The target was an MPN domain-containing protein from a Rhodospirillaceae bacterium. Its site combined a helical face, with exposed hydrophobic side chains among charged ones, and neighbouring loops carrying a tryptophan and acidic residues. Every structure and every change in binding described here came from computation, with nothing measured.

Target sequence: MILLRDNAMQKIVEDAERSYPNEACGLLLGERRGPDVHVASVHVSGNLSRTPRTHFEVDPQLRFDLERMAREKSLEVVAVYHSHPNGMAKPSEVDLSKAWEPGLVWIIAALKSGRVTDQRAYRIAIPKIEFMEINIQTKSD

Starting 65-residue minibinder: MYKIEIYDDEKEAEKRLKEVQKGNSVEQFEKPNWYLAKASNGDLVLQVRRGSKIRLGLYKKREER

Structure prediction before any mutation:
């Protein structure tokens, strides 16, 4: 399970809709509590991919700043999000090829006609690398 | 702005990482399966490993200084 406040999910949705027709992406800080992830904050990244309509690349400056912040606050980078501007909230073969860090949860926001219509989360199973859907729980801000 | 270079060959990735580290002071985070660094010239590296596979992303600052 991944638990986040309503305003954290709204931030992802707004970035996904603002980025259309490009993929949005960003990182989440939080805590790992057994099998569950508790999100503290969402951080929007620019998409550095040369092909941003179909690929995403998180800004390494953001990753660096967040690792520094996480160390200071006893948090971790726990999740990555991205959007599928004309697709489903499911991992693509491209997403599987980018699943380098099994410890990250992936949140995928799917759009139809420029609006987010679905959001799903996945963990990466090991040793066989594959995405396994997990529940998203939201709570009041 | 970055010029992005991706290396997925072990020997080439190792060579490129050493080049970033030479002649720079480096602030870094090192974990079992990923390495993240910022060099004093502003270049950034994210290297990730998954089993026997590697991906080094080298993000070079453009002429902005």
């Amino acid at each position: 399970m991944i638990l986040l406040r309503d305003n954290a999910m709204q931030k992802i949705v707004e970035d996904a809709e603002r980025s259309y027709p490009n993929e949005a992406c960003g990182l989440l800080l939080g805590e790992r509590r057994g099998p569950d992830v508790h999100v503290a904050s969402v951080h929007v990244s620019g998409n550095l991919s040369r092909t941003p309509r179909t690929h995403f690349e998180v800004d390494p400056q953001l990753r660096f700043d967040l690792e520094r912040m996480a160390r200071e606050k006893s948090l971790e980078v726990v999740a990555v999000y991205h959007s599928h501007p004309n697709g489903m909230a499911k991992p693509s073969e491209v997403d599987l090829s980018k699943a380098w860090e099994p410890g990250l949860v992936w949140i995928i926001a799917a759009l139809k006609s420029g609006r987010v219509t679905d959001q799903r989360a996945y963990r990466i199973a090991i040793p066989k690398i594959e995405f396994m859907e997990i529940n998203i729980q939201t709570k009041s801000d | 702005m970055y010029k992005i270079e991706i290396y997925d060959d072990e020997k080439e990735a190792e060579k490129r990482l050493k080049e970033v580290q030479k002649g720079n002071s480096v602030e870094q985070f090192e974990k079992p399966n990923w390495y993240l660094a910022k060099a004093s010239n502003g270049d950034l590296v994210l290297q990730v490993r998954r089993g026997s596979k590697i991906r080094l992303g080298l993000y070079k600052k453009r002429e902005e200084r």

The binder met the site with a β-sheet. Its E27, F29, W34, L36, K38 and L44 covered the target helix running from P60 to R71. Its V48, R50, K53 and R55 gathered around the target's W100, while R55 and Y59 reached the target's E57. This design was the first lead.

Introducing R62V brought a large decline in predicted binding. This binder loop position made no lasting contact with the target as either arginine or valine, so the contacts did not explain the loss. The change was dropped.

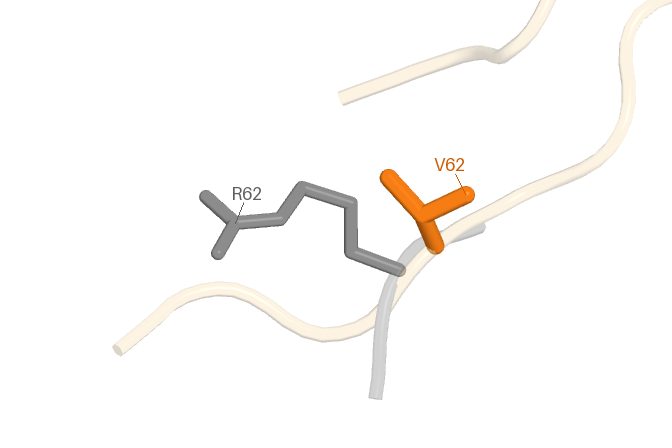
R62V, with no target residue near enough to draw; close-ups show the old side chain in gray, the new one in orange and target residues in blue. Only one of the repeated predictions is pictured each time, with dashes for its possible hydrogen bonds; a bond that most other predictions lack is treated as absent in the text.

As a result of W34D, predicted affinity fell sharply. The tryptophan, on the binder's third strand, had rested against the target's E67, and the variant could not be placed reliably on the target. Aspartate probably both removed a broad contact surface and set a negative charge beside a glutamate.

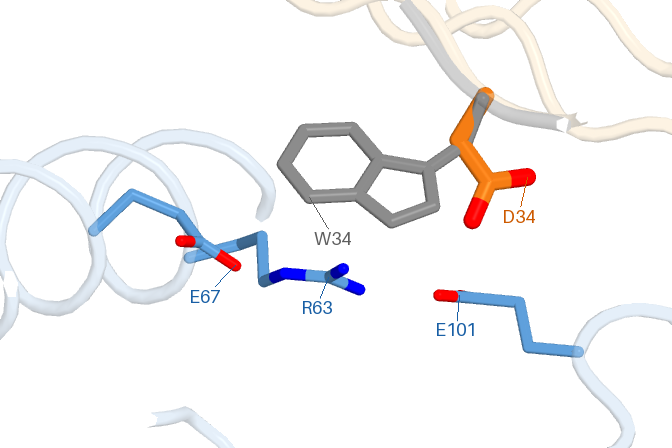
W34D laid onto the earlier design's pose, with target R63, E67 and E101.

G57K was predicted to bind more tightly than the current lead. Glycine on the binder's fifth strand had offered the target nothing, whereas lysine formed a salt bridge with the target's E57. The binder's I4 and Y59 also gained packing contacts with that glutamate. The complementary charge and the closer fit around it plausibly accounted for the gain, and G57K was carried forward.

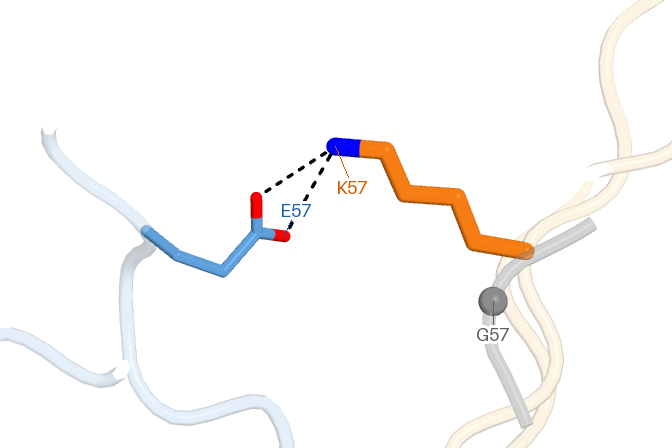
G57K with target E57.

Following K38Q, the modelled complex showed about the same binding. On the third strand, glutamine did what lysine had done, hydrogen bonding to the target's Q61 and lying against F64. Both side chains are long with a polar tip, which may be why either served here. The current lead kept its lysine.

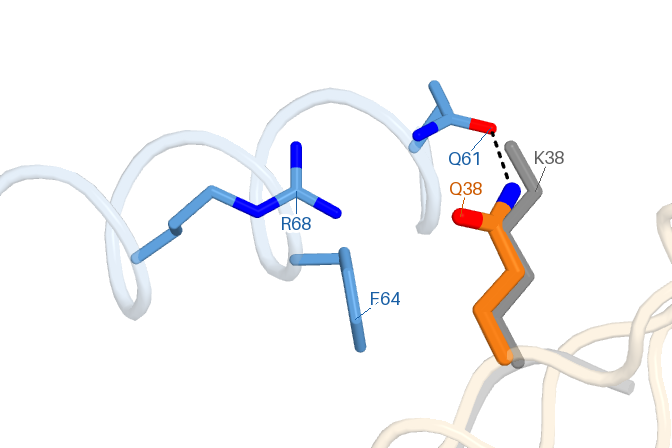
K38Q with target Q61, F64 and R68.

For the K38G variant, expected binding was weaker than the current lead's. The hydrogen bond to the target's Q61 disappeared, and only a glancing contact with F64 remained. The position seemed to need a side chain that could reach the helix, and glycine may also have loosened the strand.

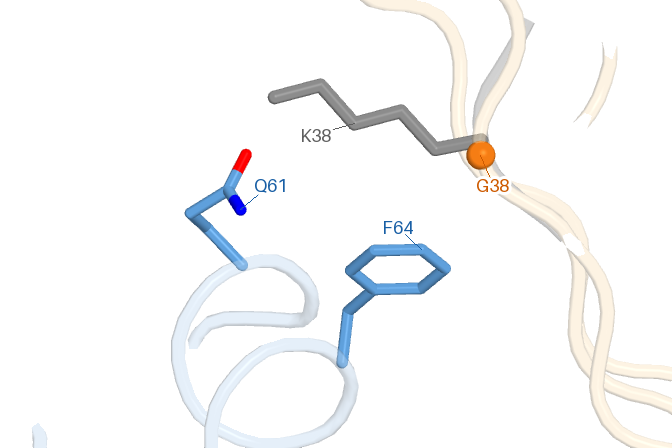
K38G with target Q61 and F64.

Introducing F29W produced a steep drop in predicted binding. Phenylalanine on the binder's second strand had touched four target residues: F64, E67, R68 and R71. Tryptophan kept three but lost E67. The larger ring may have sat poorly in a space that suited phenylalanine, although one lost contact hardly explained so large an effect.

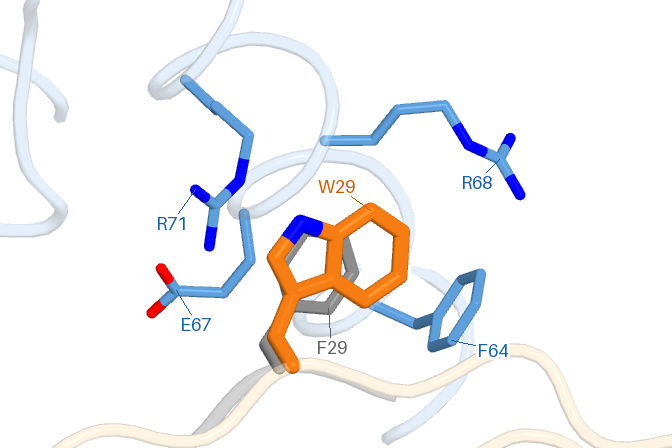
F29W with target F64, E67, R68 and R71.

With Y59H, computed affinity decreased greatly. The fifth-strand tyrosine had hydrogen bonded to the target's E57 and lain against both E57 and P60, while the histidine variant yielded no dependable binding arrangement. The shorter, more polar histidine probably could not both cover the proline and reach the carboxylate.

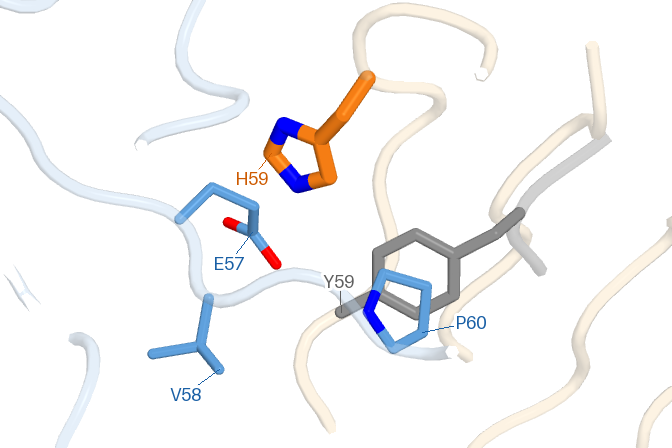
Y59H laid onto the earlier design's pose, with target E57, V58 and P60.

I4T was predicted to bind more loosely than the current lead. Isoleucine on the binder's first strand had leaned on the target's E57, and threonine made no lasting contact. Elsewhere the binder's Y2 moved from P60 to E57, W34 picked up R63, L36 lost E67 and V48 lost E101. The smaller side chain appeared to let the whole binder settle differently.

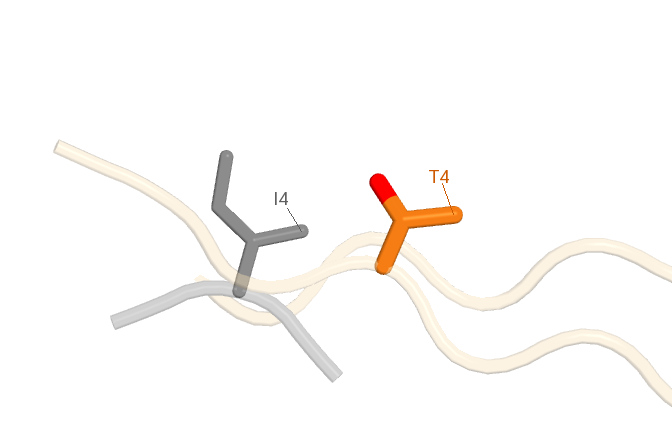
I4T, with the old binder laid onto the new pose and no target residue near enough to draw.

Following I4H, the complex also showed impaired binding in the prediction. Histidine only grazed the target's L48 and E57, and the binder's Y59 stopped packing against E57. Taken with threonine, this suggested that isoleucine's nonpolar bulk helped seat this edge of the sheet against the glutamate's carbon chain.

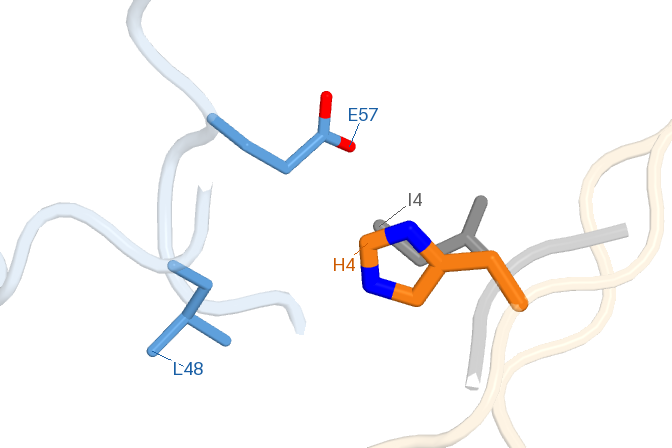
I4H with target L48 and E57.

For R55Y, expected binding was weaker than the current lead's. In that lead, the fifth-strand arginine hydrogen bonded to the backbone of the target's S97 and lay along W100. Tyrosine did neither. The binder's W34 gained a hydrogen bond and packing with E101, and Y2 traded P60 for E57, but I4 lost E57 and L36 lost E67. An aromatic ring apparently could not replace arginine's flexible reach and charged tip.

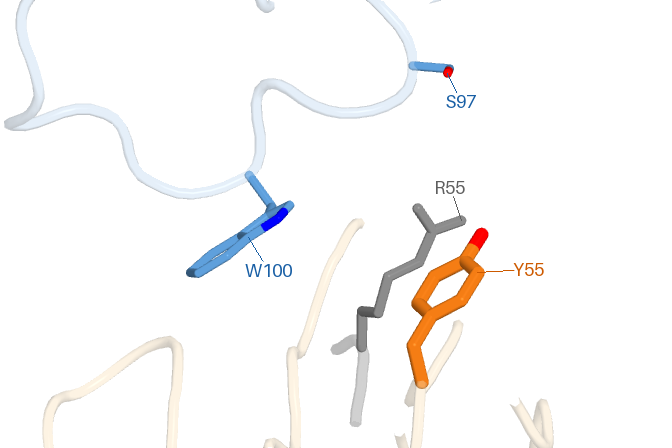
R55Y with target S97 and W100.

Introducing V48N led to a large decline in predicted binding. Valine on the binder's fourth strand had contacted the target's W100 and E101, and the asparagine variant had no trustworthy placement. Its amide may have fitted badly beside the tryptophan, but without a reliable structure the cause stayed uncertain.

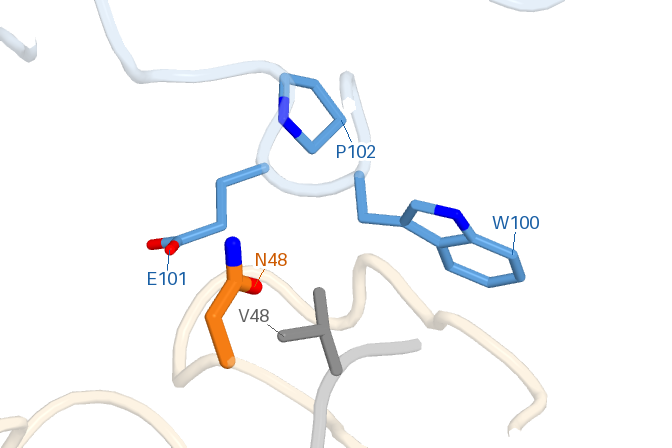
V48N laid onto the earlier design's pose, with target W100, E101 and P102.

After Q28M, predicted affinity held. Glutamine and methionine alike only brushed the target's R71. Neighbouring side chains alternate sides along a strand, so this one, between the binder's E27 and F29, probably pointed away from the site. The change was not kept.

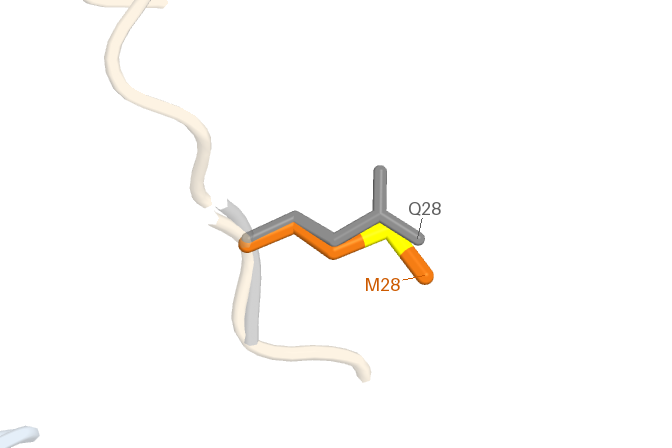
Q28M, with no target residue near enough to draw.

F29I came out looser than the current lead in the prediction. Isoleucine still touched the target's F64 and E67 but no longer reached R68 or R71. A flat ring can lie along arginine side chains in a way a short, branched group cannot. Of the three residues tried here, only phenylalanine contacted all four partners, suggesting that shape mattered beyond hydrophobicity.

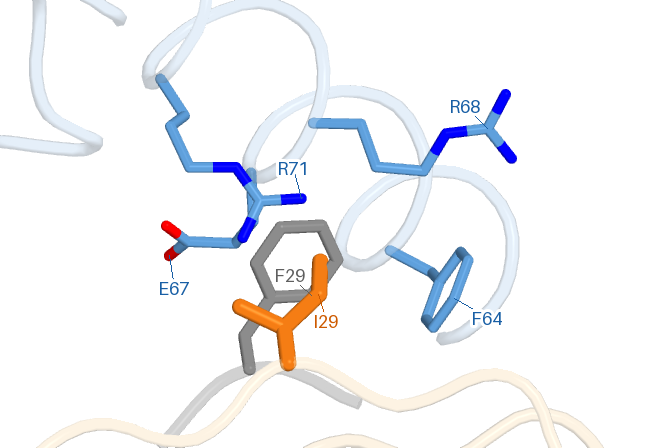
F29I with target F64, E67, R68 and R71.

Following K53A, the modelled complex showed severely impaired binding. The fifth-strand lysine had lain against the target's W100, which alanine could not reach. The binder's V48 also lost E101, and R50 lost its hydrogen bond to the backbone of A99. Lysine's long chain and positive charge suit a tryptophan ring, and it may have steadied the neighbouring contacts too.

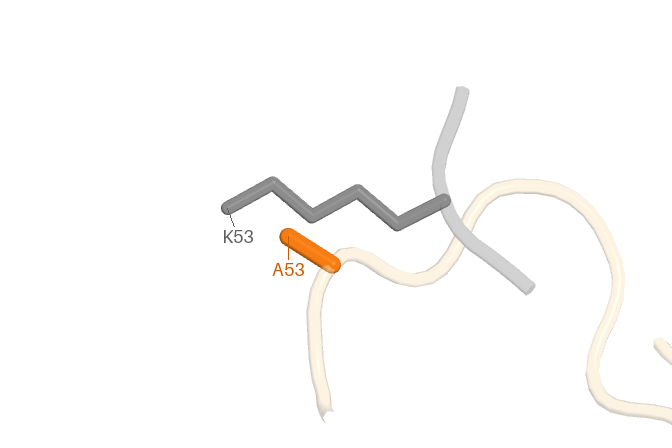
K53A, with the old binder laid onto the new pose and no target residue near enough to draw.

For the R55V variant, binding was expected to be weaker than the current lead's. Valine lost the arginine's contacts with the target's S97 and W100. As with tyrosine, the binder's W34 engaged E101 and I4 lost E57, while Y2 left L48 and P60 for E57. Two quite different replacements had caused similar rearrangements, pointing to the missing arginine as the likely cause.

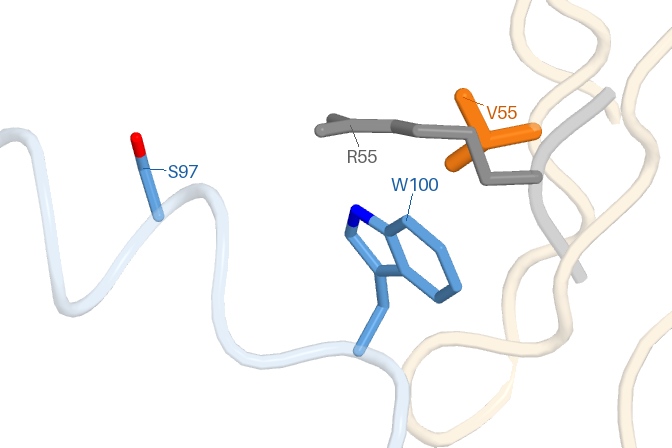
R55V with target S97 and W100.

Introducing V48S gave an improvement in predicted binding. Serine kept the contact with the target's W100, gave up the one with E101 and added none, so the contacts alone did not explain the gain. Since asparagine had fared so differently, small size may have mattered more than polarity, perhaps by leaving room around the tryptophan. V48S joined G57K in the current lead.

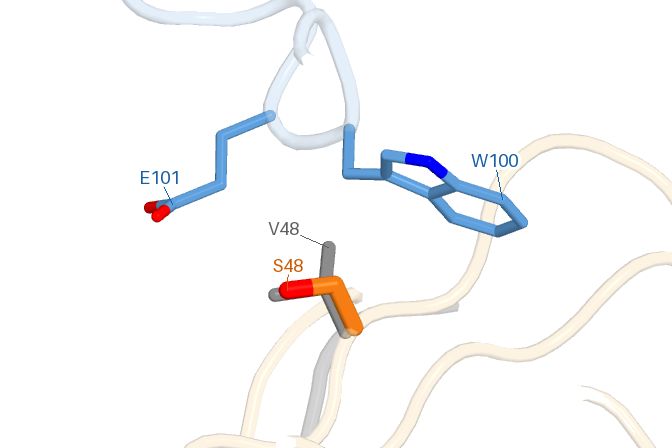
V48S with target W100 and E101.

When K38Q was made in this new lead, predicted affinity decreased. Glutamine again kept the hydrogen bond to the target's Q61 and the contact with F64, leaving no visible reason for the loss. A swap that had been neutral before V48S was not neutral after it, and lysine stayed.

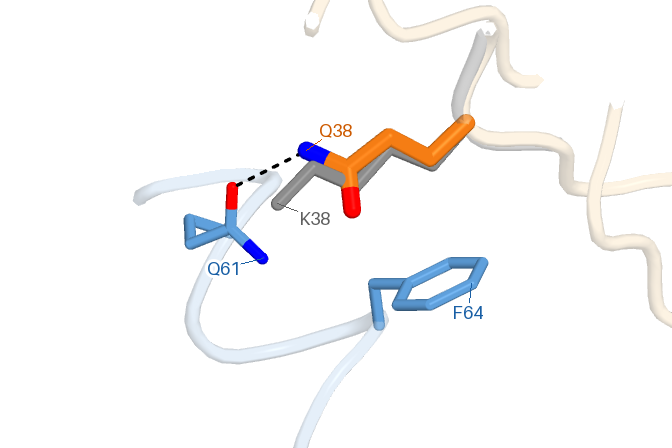
K38Q with target Q61 and F64.

A37G was predicted to bind more loosely than the current lead. The third-strand alanine had only skimmed the target's F64, and glycine lost even that. The binder's Y2 moved from P60 to E57 and I6 gained W100, while I4 lost E57 and L36 lost E67. A more flexible backbone between L36 and K38 may have disturbed how the sheet presented its side chains.

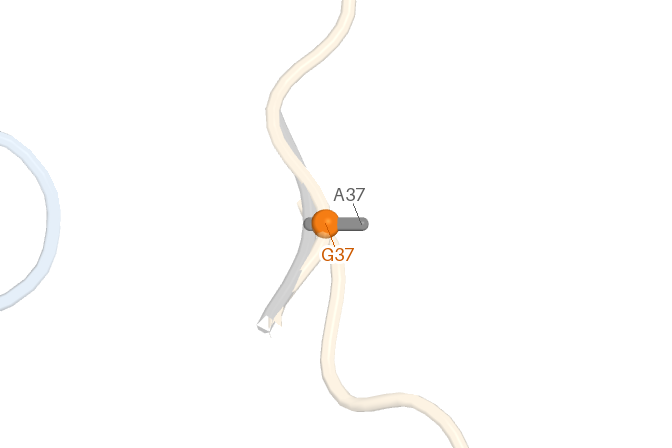
A37G, with no target residue near enough to draw.

The best design overall was therefore G57K+V48S, predicted to bind far better than the start and with a confidently modelled interface.

Final sequence: MYKIEIYDDEKEAEKRLKEVQKGNSVEQFEKPNWYLAKASNGDLVLQSRRGSKIRLKLYKKREER

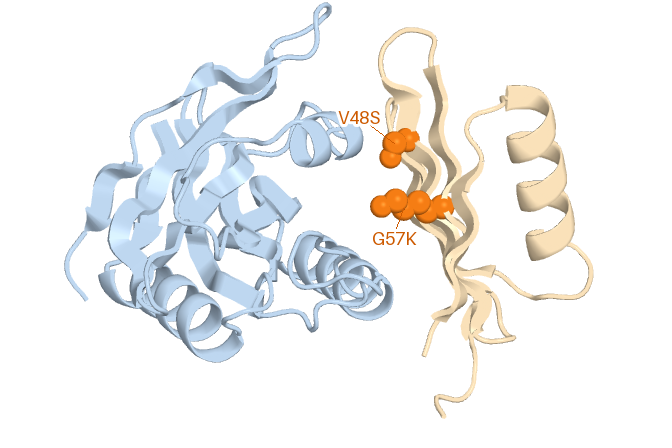
The final complex, with the target in pale blue, the binder in pale orange and the side chains changed by G57K+V48S as orange spheres.

The predictions favored a binder that held three parts of this target together. On the target helix, they favored phenylalanine at binder position 29 spanning F64, E67, R68 and R71, tryptophan at 34 against E67, and a long hydrogen-bonding side chain at 38, preferably lysine, for Q61 and F64. The binder's E27 paired with R68 and R71, and L36 and L44 covered F64, though none of these three was varied.

Around the target's E57 and P60, the predictions favored a positive charge at binder position 57, tyrosine at 59 and isoleucine at 4. Around the target's W100, they favored the long, basic K53 and R55, with a small serine at 48. The binder's R50, also never varied, lay against W100 and I129 and hydrogen bonded to the backbone of L96 and A99.

The predictions argued against an acidic residue facing the target's E67, a larger or smaller substitute for the binder's F29, histidine at 59, polar replacements at 4, asparagine at 48, loss of the basic side chains beside W100, and glycine at 37 or 38. They also favored keeping the binder's R62, even though it made no lasting contact with the target.